Interviewer: The target is a ferritin-like domain-containing protein from Sulfitobacter: MQVISFNEMYISELQEARSFEAQLIRALPDMIAKAGDPDLKQALKTHQSETRGHLEHVTEILRRHEASLEEHKDHSMERLLSEADKWADMIEDRDQRDAGIIASAQRIEHYEMAVYGTLAAWAKQLGLGEDEKDLRAILTEEQAADKKLTMLAEKEINPSAT

The starting nanobody, numbered sequentially along its chain, is: QVQLQESGGGLVQPGGSLRLSCAASGSDLDVSRVGWYRQAPGKQREPVAISRVSGSAKYAEPVKGRFTISRDNAQNKVYLQMNSLKPEDTAVYYCWLLDLLTGKESWGQGTQVTVSS

Predicted starting complex, target first:
Amino acid sequence: MQVISFNEMYISELQEARSFEAQLIRALPDMIAKAGDPDLKQALKTHQSETRGHLEHVTEILRRHEASLEEHKDHSMERLLSEADKWADMIEDRDQRDAGIIASAQRIEHYEMAVYGTLAAWAKQLGLGEDEKDLRAILTEEQAADKKLTMLAEKEINPSAT
Amino acid sequence: QVQLQESGGGLVQPGGSLRLSCAASGSDLDVSRVGWYRQAPGKQREPVAISRVSGSAKYAEPVKGRFTISRDNAQNKVYLQMNSLKPEDTAVYYCWLLDLLTGKESWGQGTQVTVSS
């Protein structure tokens, strides 16, 4: 059945999302430590707390579907995090480094927004209302985190880096 | 390797209280769902209380208002305060942990709770 095949696509993409949330949780402490600006540190700490909740929600969805939680590796997030580390190590000036951290964090946020937007649309098509509600709530939090980073970059960090 | 060790079980009279404790090692409770399950004789193991990473807790209907789950992430401890105990609460109580980073479940060995006159 095509719905069964589409459902397997949905589950596989949820397993990718679970992987990238777990990777981000492991990486955020170092990113927070490298941030110099106190407001940037706080924004990253707030997002760390949100990311733990996102991992739990995706895990809960997968368990409702009796899907595997075995280790899965999202290669896109792995590369995004690797590039974030490269930028942070390459930039000596604190203010310029903070601008780079925001750029990297926003790339990560937009990747996550794309995936959660897709998952929410697929959940809707599959008639999975509880899943769709949870996924749209996550998407809203990712969108809000991105907007906070943009505001911080434009009002404070980028002007100081120039 | 995650290891869970329960304590605090025992014999108590109806209407009494017990506090179960679970020591977790090899895990980070900041990224774990934790909880308590129980298994009465002749019955399947059932969830009693689940503490989510988000800070919320979920309770089985028969224990709502009588049991409270709590955790101390810094000390790697999980607790179940059981008040107004009834004979129906007699069971082996198991500490449970889901490591959200690995997706692996862990179970304790269980502690017997007996509510009898």

Designer: Every structure here, and every gain, loss or tie, is computed rather than measured.

Interviewer: Binder L98, in CDR3, rests against target R63. Is the L98E variant predicted to be a stronger binder than the start, or a weaker one?

Designer: A weaker one, with no reliable bound structure. Glutamate might seem a natural partner for arginine, but leucine's nonpolar contact probably matters more.

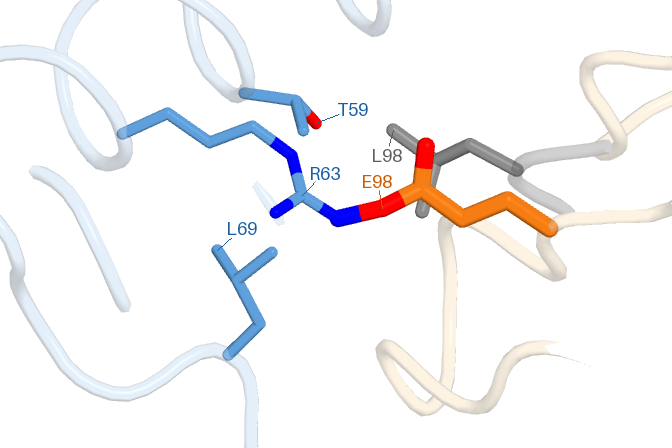
L98E is shown near target T59, R63 and L69, with the old side chain gray, the new one orange and target residues blue. In every panel, a dashed line is a polar contact in that particular model; only those that persist from model to model count as bonds in the text.

Interviewer: L98G removes that side chain from beside target R63. Does the variant gain or lose predicted affinity?

Designer: It loses affinity, and its placement is uncertain. Glycine presumably cannot replace leucine's packing. The starting design remains the current lead.

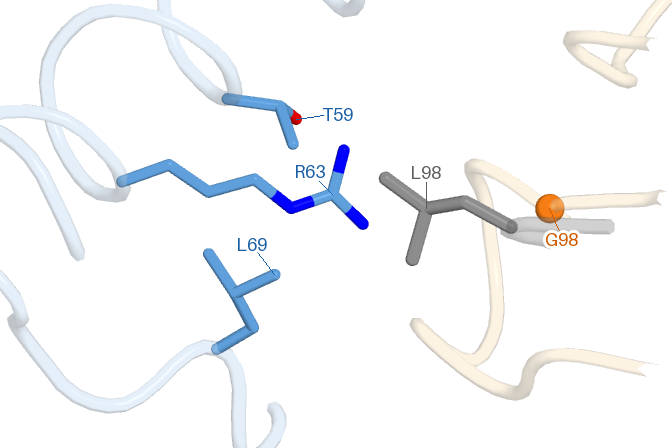
L98G is shown with target T59, R63 and L69.

Interviewer: Binder G103, in CDR3, only grazes target R18 and L69. Does G103P weaken modelled binding?

Designer: No, it strengthens it, and this becomes the current lead. Proline sits against both residues, though binder L101 loses its backbone hydrogen bond to target R18. The added contact or a stiffer loop may help in this version of the binder.

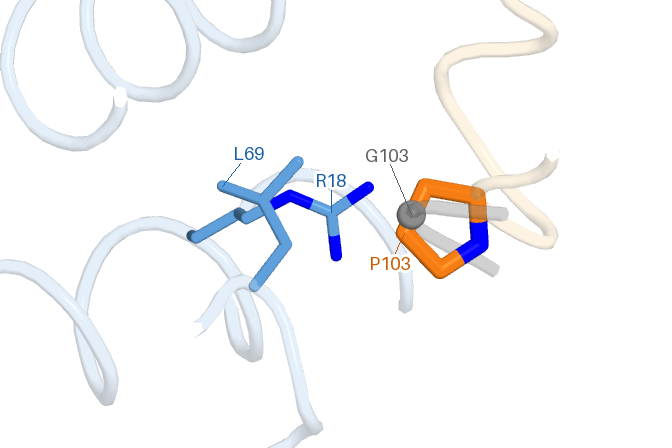
G103P appears beside target R18 and L69.

Interviewer: Binder L100, in CDR3, lies against target L55, E56 and T59 and makes a backbone hydrogen bond to R18. Is L100R a gain or a loss?

Designer: A large predicted loss, with no dependable pose. A long, charged side chain probably fits poorly where leucine nestles against the helix. Leucine stays.

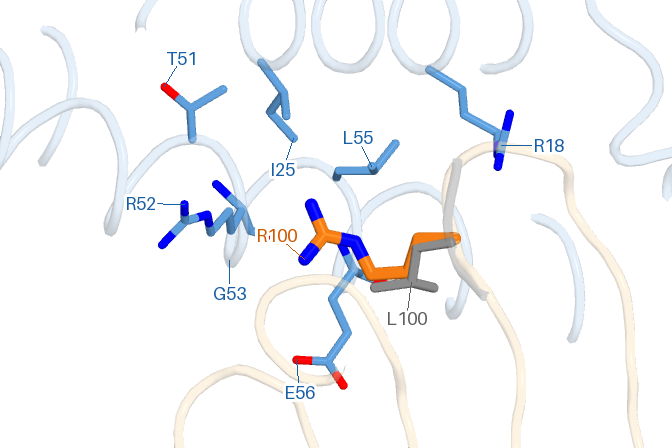
L100R is laid onto the earlier design's pose, near target R18, I25, R52, L55 and E56.

Interviewer: Binder R33, in CDR1, contacts target E56 and forms a salt bridge with it, while P103 touches target R18 and L69. Is the variant with R33G and P103E stronger or weaker than the current lead?

Designer: Far weaker in the prediction, and no clear binding mode emerges. Losing the arginine's contacts or the proline's ring could contribute, but the effects cannot be separated. Neither mutation is kept.

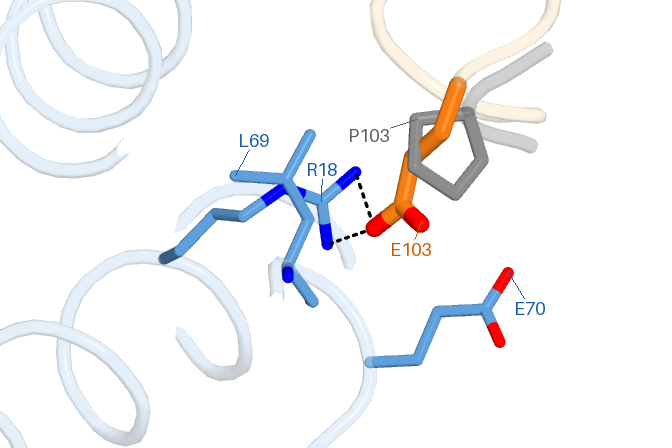
P103E is shown with target R18, L69 and E70.

Interviewer: In CDR3, binder L101 touches target A22, I25 and L55, and binder E105 forms a salt bridge with target R63. Tell me whether L101Y with E105D gains or loses affinity.

Designer: It loses a great deal of predicted affinity and cannot be placed reliably. Tyrosine may crowd the nonpolar patch, and the shorter aspartate may struggle to reach the arginine; either could be responsible.

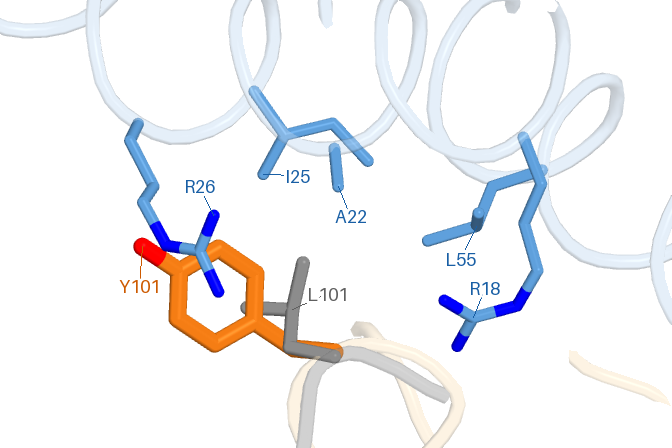
L101Y is overlaid on the earlier design's pose, near target A22, I25, R26 and L55.

Interviewer: Does L101R, replacing that same leucine on target A22, I25 and L55, make a weaker binder?

Designer: Yes, it is predicted to be much weaker, with no trustworthy pose. The nonpolar patch likely disfavors a charge, and nearby target R18 and R26 could repel it.

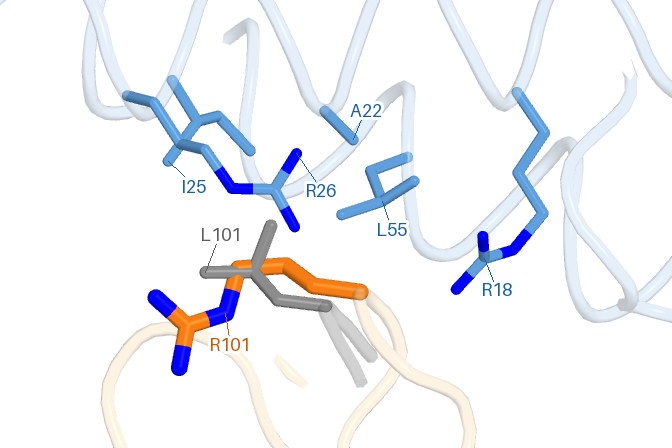
L101R is laid onto the earlier design's pose, among target R18, A22, I25, R26 and L55.

Interviewer: Binder L98 still leans on target R63. With P103 now present, is L98G a gain or a loss?

Designer: A large computed loss, again without a settled pose. The leucine's packing seems necessary here too, so the current lead still carries only G103P.

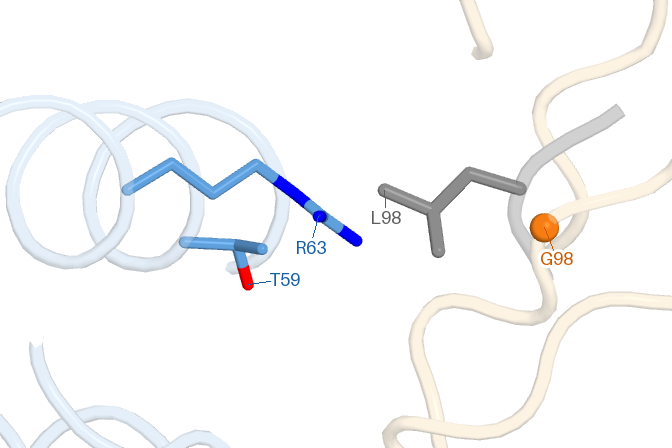
L98G appears beside target T59 and R63.

Interviewer: Binder S54, in CDR2, makes a backbone hydrogen bond to target E56. Which better describes the S54A variant, stronger or weaker?

Designer: Stronger, by prediction, so S54A joins the current lead. The bond survives, since it does not need serine's hydroxyl. The contacts don't explain the gain.

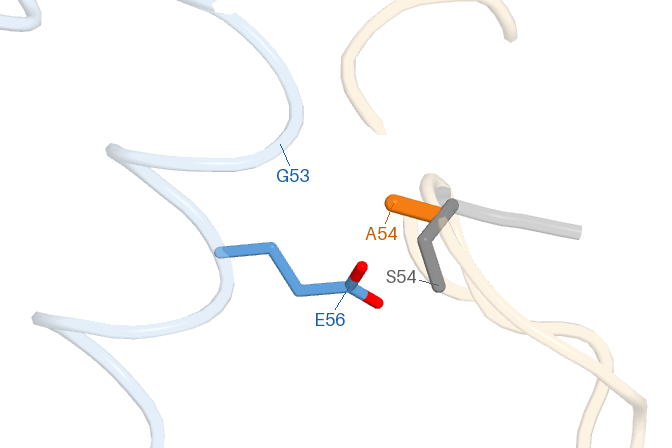
S54A is shown with target G53 and E56.

Interviewer: Take L101Y alone, changing the leucine that covers target A22, I25 and L55. Does it gain or lose affinity?

Designer: Predicted affinity falls sharply, and the bound arrangement is uncertain. Tyrosine is therefore damaging even without E105D, perhaps because its broad, rigid ring fits this patch poorly.

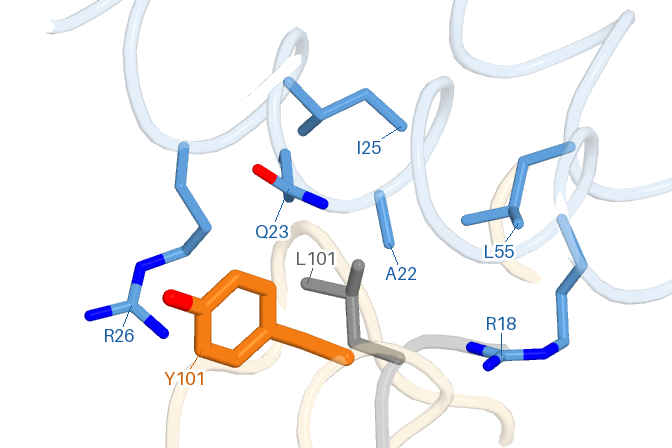
L101Y appears among target A22, I25, R26 and L55.

Interviewer: Binder D30, in CDR1, lies against target R52 and forms a salt bridge with it. Does D30N weaken binding?

Designer: No, modelled binding is about the same. Asparagine keeps the contact without the salt bridge, suggesting that this charge pair adds little. The current lead retains D30.

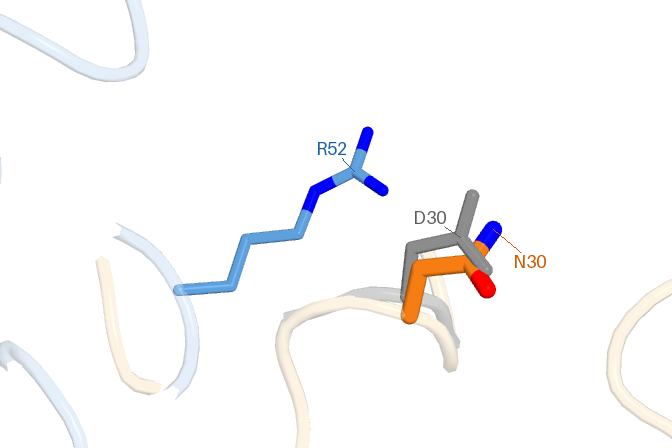
D30N is shown beside target R52.

Interviewer: Binder R33 touches target E56 and forms salt bridges with E56 and E60. The binder's own R52, in CDR2, also touches target E56. Is R33M with R52K a gain or a loss?

Designer: A predicted gain, and both enter the current lead. M33 lies against both glutamates, while K52 touches E56 and takes over the bridge to E60. Binder A54 loses its hydrogen bond to target E56, and L101 its contact with target L55. Dividing packing and charge pairing this way may suit the glutamates, but neither mutation can be credited alone.

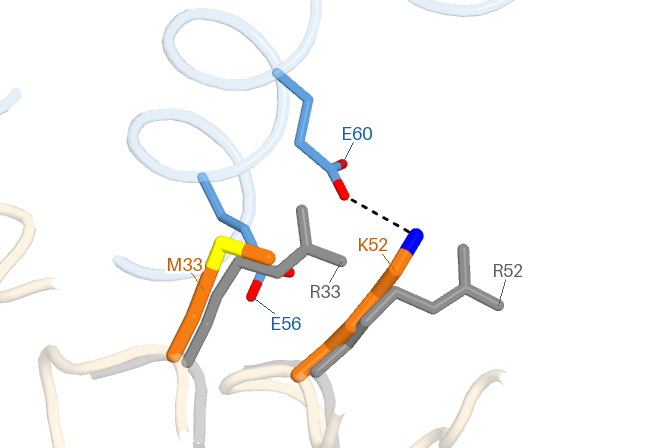
Binder mutations R33M and R52K are shown with target E56 and E60.

Interviewer: Binder S56, in CDR2, has no lasting contact with the target. Is the S56P variant stronger or weaker?

Designer: It is predicted to be stronger, and becomes the current lead. Proline makes no consistent contact either, but binder A54 regains its backbone hydrogen bond to target E56. Proline restricts the backbone, so it may hold the loop in a useful shape.

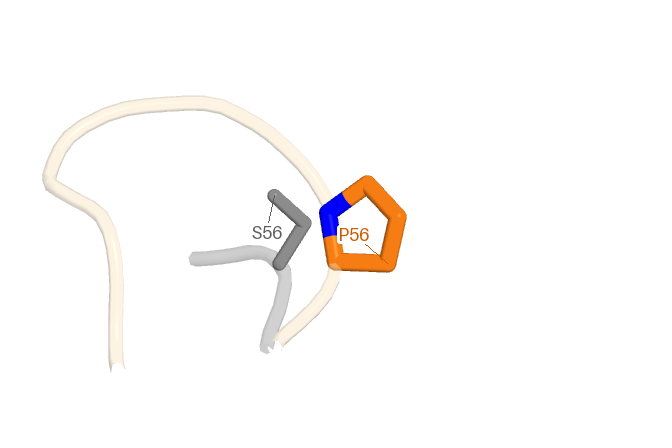
S56P is shown with no target residue close enough to draw.

Interviewer: Binder V53, in CDR2, presses against target R52 and E56, with a backbone hydrogen bond to the latter. Tell me whether V53A gains or loses affinity.

Designer: It loses predicted affinity. Alanine keeps the bond but gives up the packing, while binder L98 picks up a contact with target L69. Valine's extra bulk appears useful, and it stays.

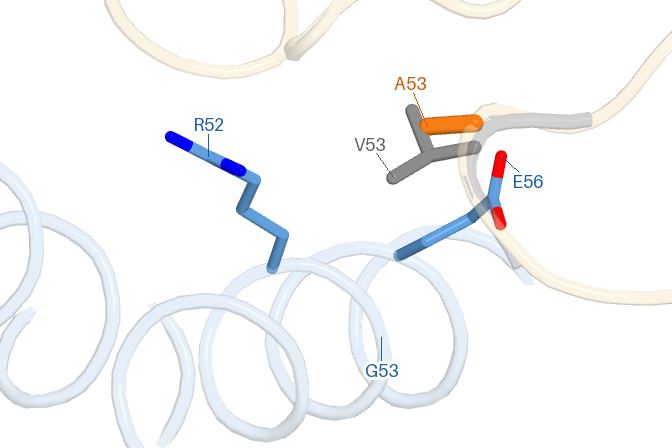
V53A appears with target R52, G53 and E56.

Interviewer: Binder L101 now touches target A22 and I25, with a backbone hydrogen bond to R26. Binder P103 meets target R18 and L69. Does L101M with P103E weaken binding?

Designer: Yes, greatly, in the prediction. Yet M101 contacts target A22, I25 and R26, and E103 contacts target R18, L69 and E70, forming a salt bridge with R18 and a hydrogen bond to E70's backbone. Losing leucine's shape or the bond to R26 may matter, but the contacts don't clearly explain the drop, and neither mutation is isolated.

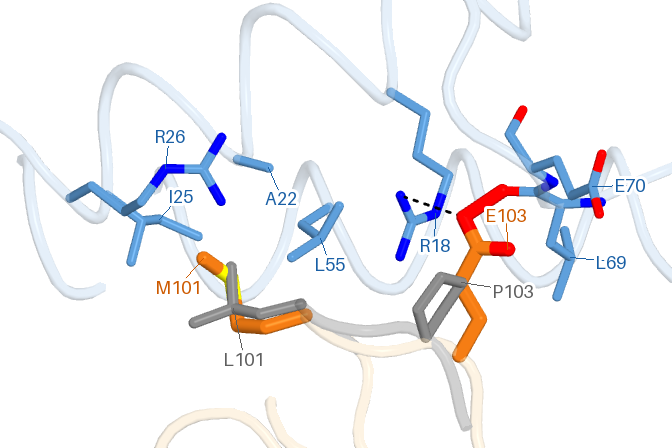
L101M and P103E are shown with target R18, A22, I25, R26, L69 and E70.

Interviewer: P103G removes the proline from against target R18 and L69, restoring glycine. Is that a gain or a loss?

Designer: Seemingly neither; the prediction is a wash. Glycine only brushes those residues, so proline's earlier advantage may depend on the rest of the binder. The current lead keeps P103.

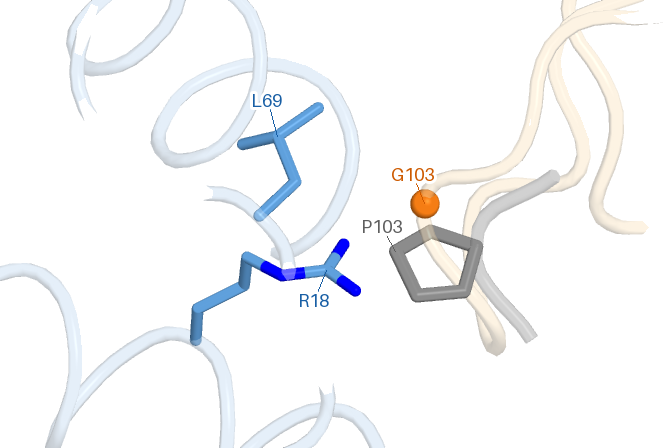
P103G appears beside target R18 and L69.

Interviewer: Binder L98 rests on target R63, while L101 touches target A22 and I25 and bonds through its backbone to R26. Is the variant with L98F and L101Y stronger or weaker?

Designer: Far weaker, as modelled. F98 contacts target T59 and R63; Y101 contacts target A22 and R26 and hydrogen-bonds to R26, but leaves I25. Binder D30 gains a salt bridge to target R52 and V31 reaches target I25, while M33 loses target E60 and E105 its bridge to target R63. The rings may shift the whole interface. Since L101Y was already costly alone, L98F's own effect is unknown.

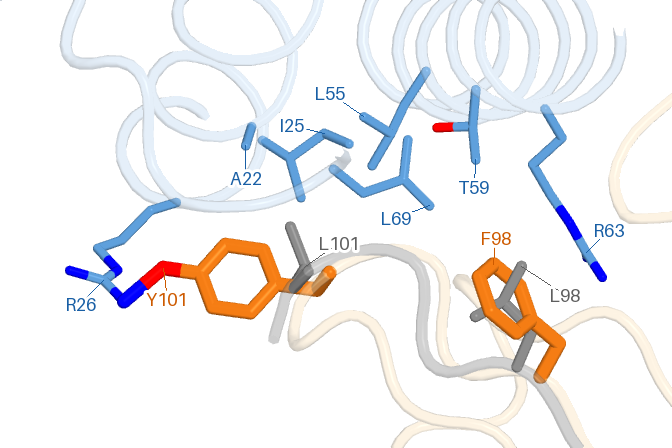
L98F and L101Y are shown with target A22, I25, R26, T59 and R63.

Interviewer: Which design comes out best overall?

Designer: The one carrying R33M, R52K, S54A, S56P and G103P, predicted to bind far better than the start: QVQLQESGGGLVQPGGSLRLSCAASGSDLDVSMVGWYRQAPGKQREPVAISKVAGPAKYAEPVKGRFTISRDNAQNKVYLQMNSLKPEDTAVYYCWLLDLLTPKESWGQGTQVTVSS

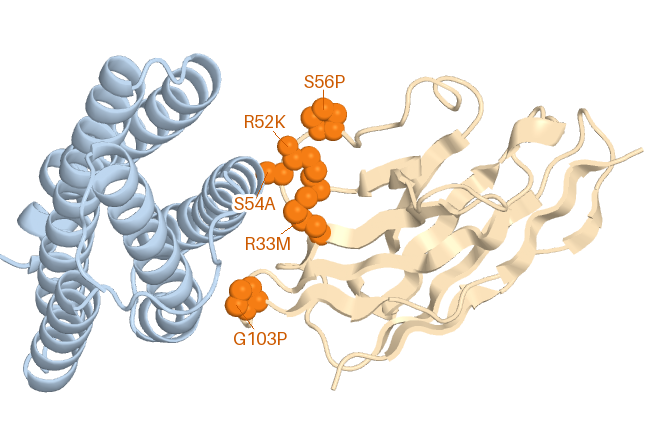
The final complex shows the target in pale blue and the binder in pale orange, with side chains that differ from the start as orange spheres.

Interviewer: What does this target want from a binder?

Designer: The predictions favor CDR3 leucines against its helices: L98 on target R63, L100 on target L55, E56 and T59, and L101 on target A22 and I25. Binder E105 pairs with target R63, though its separate value is untested.

Around target E56 and E60, they favor binder M33 and K52 together, valine's bulk at 53, alanine at 54 and proline at 56, with the backbone of 53 and 54 bonding to E56. Proline at binder 103 helps early but later seems optional, and the charge at 30 appears dispensable.

They disfavor charge in place of those leucines, tyrosine at 101, and trimming the side chains at 98 or 53. Preserving close nonpolar fit looks more valuable here than adding salt bridges.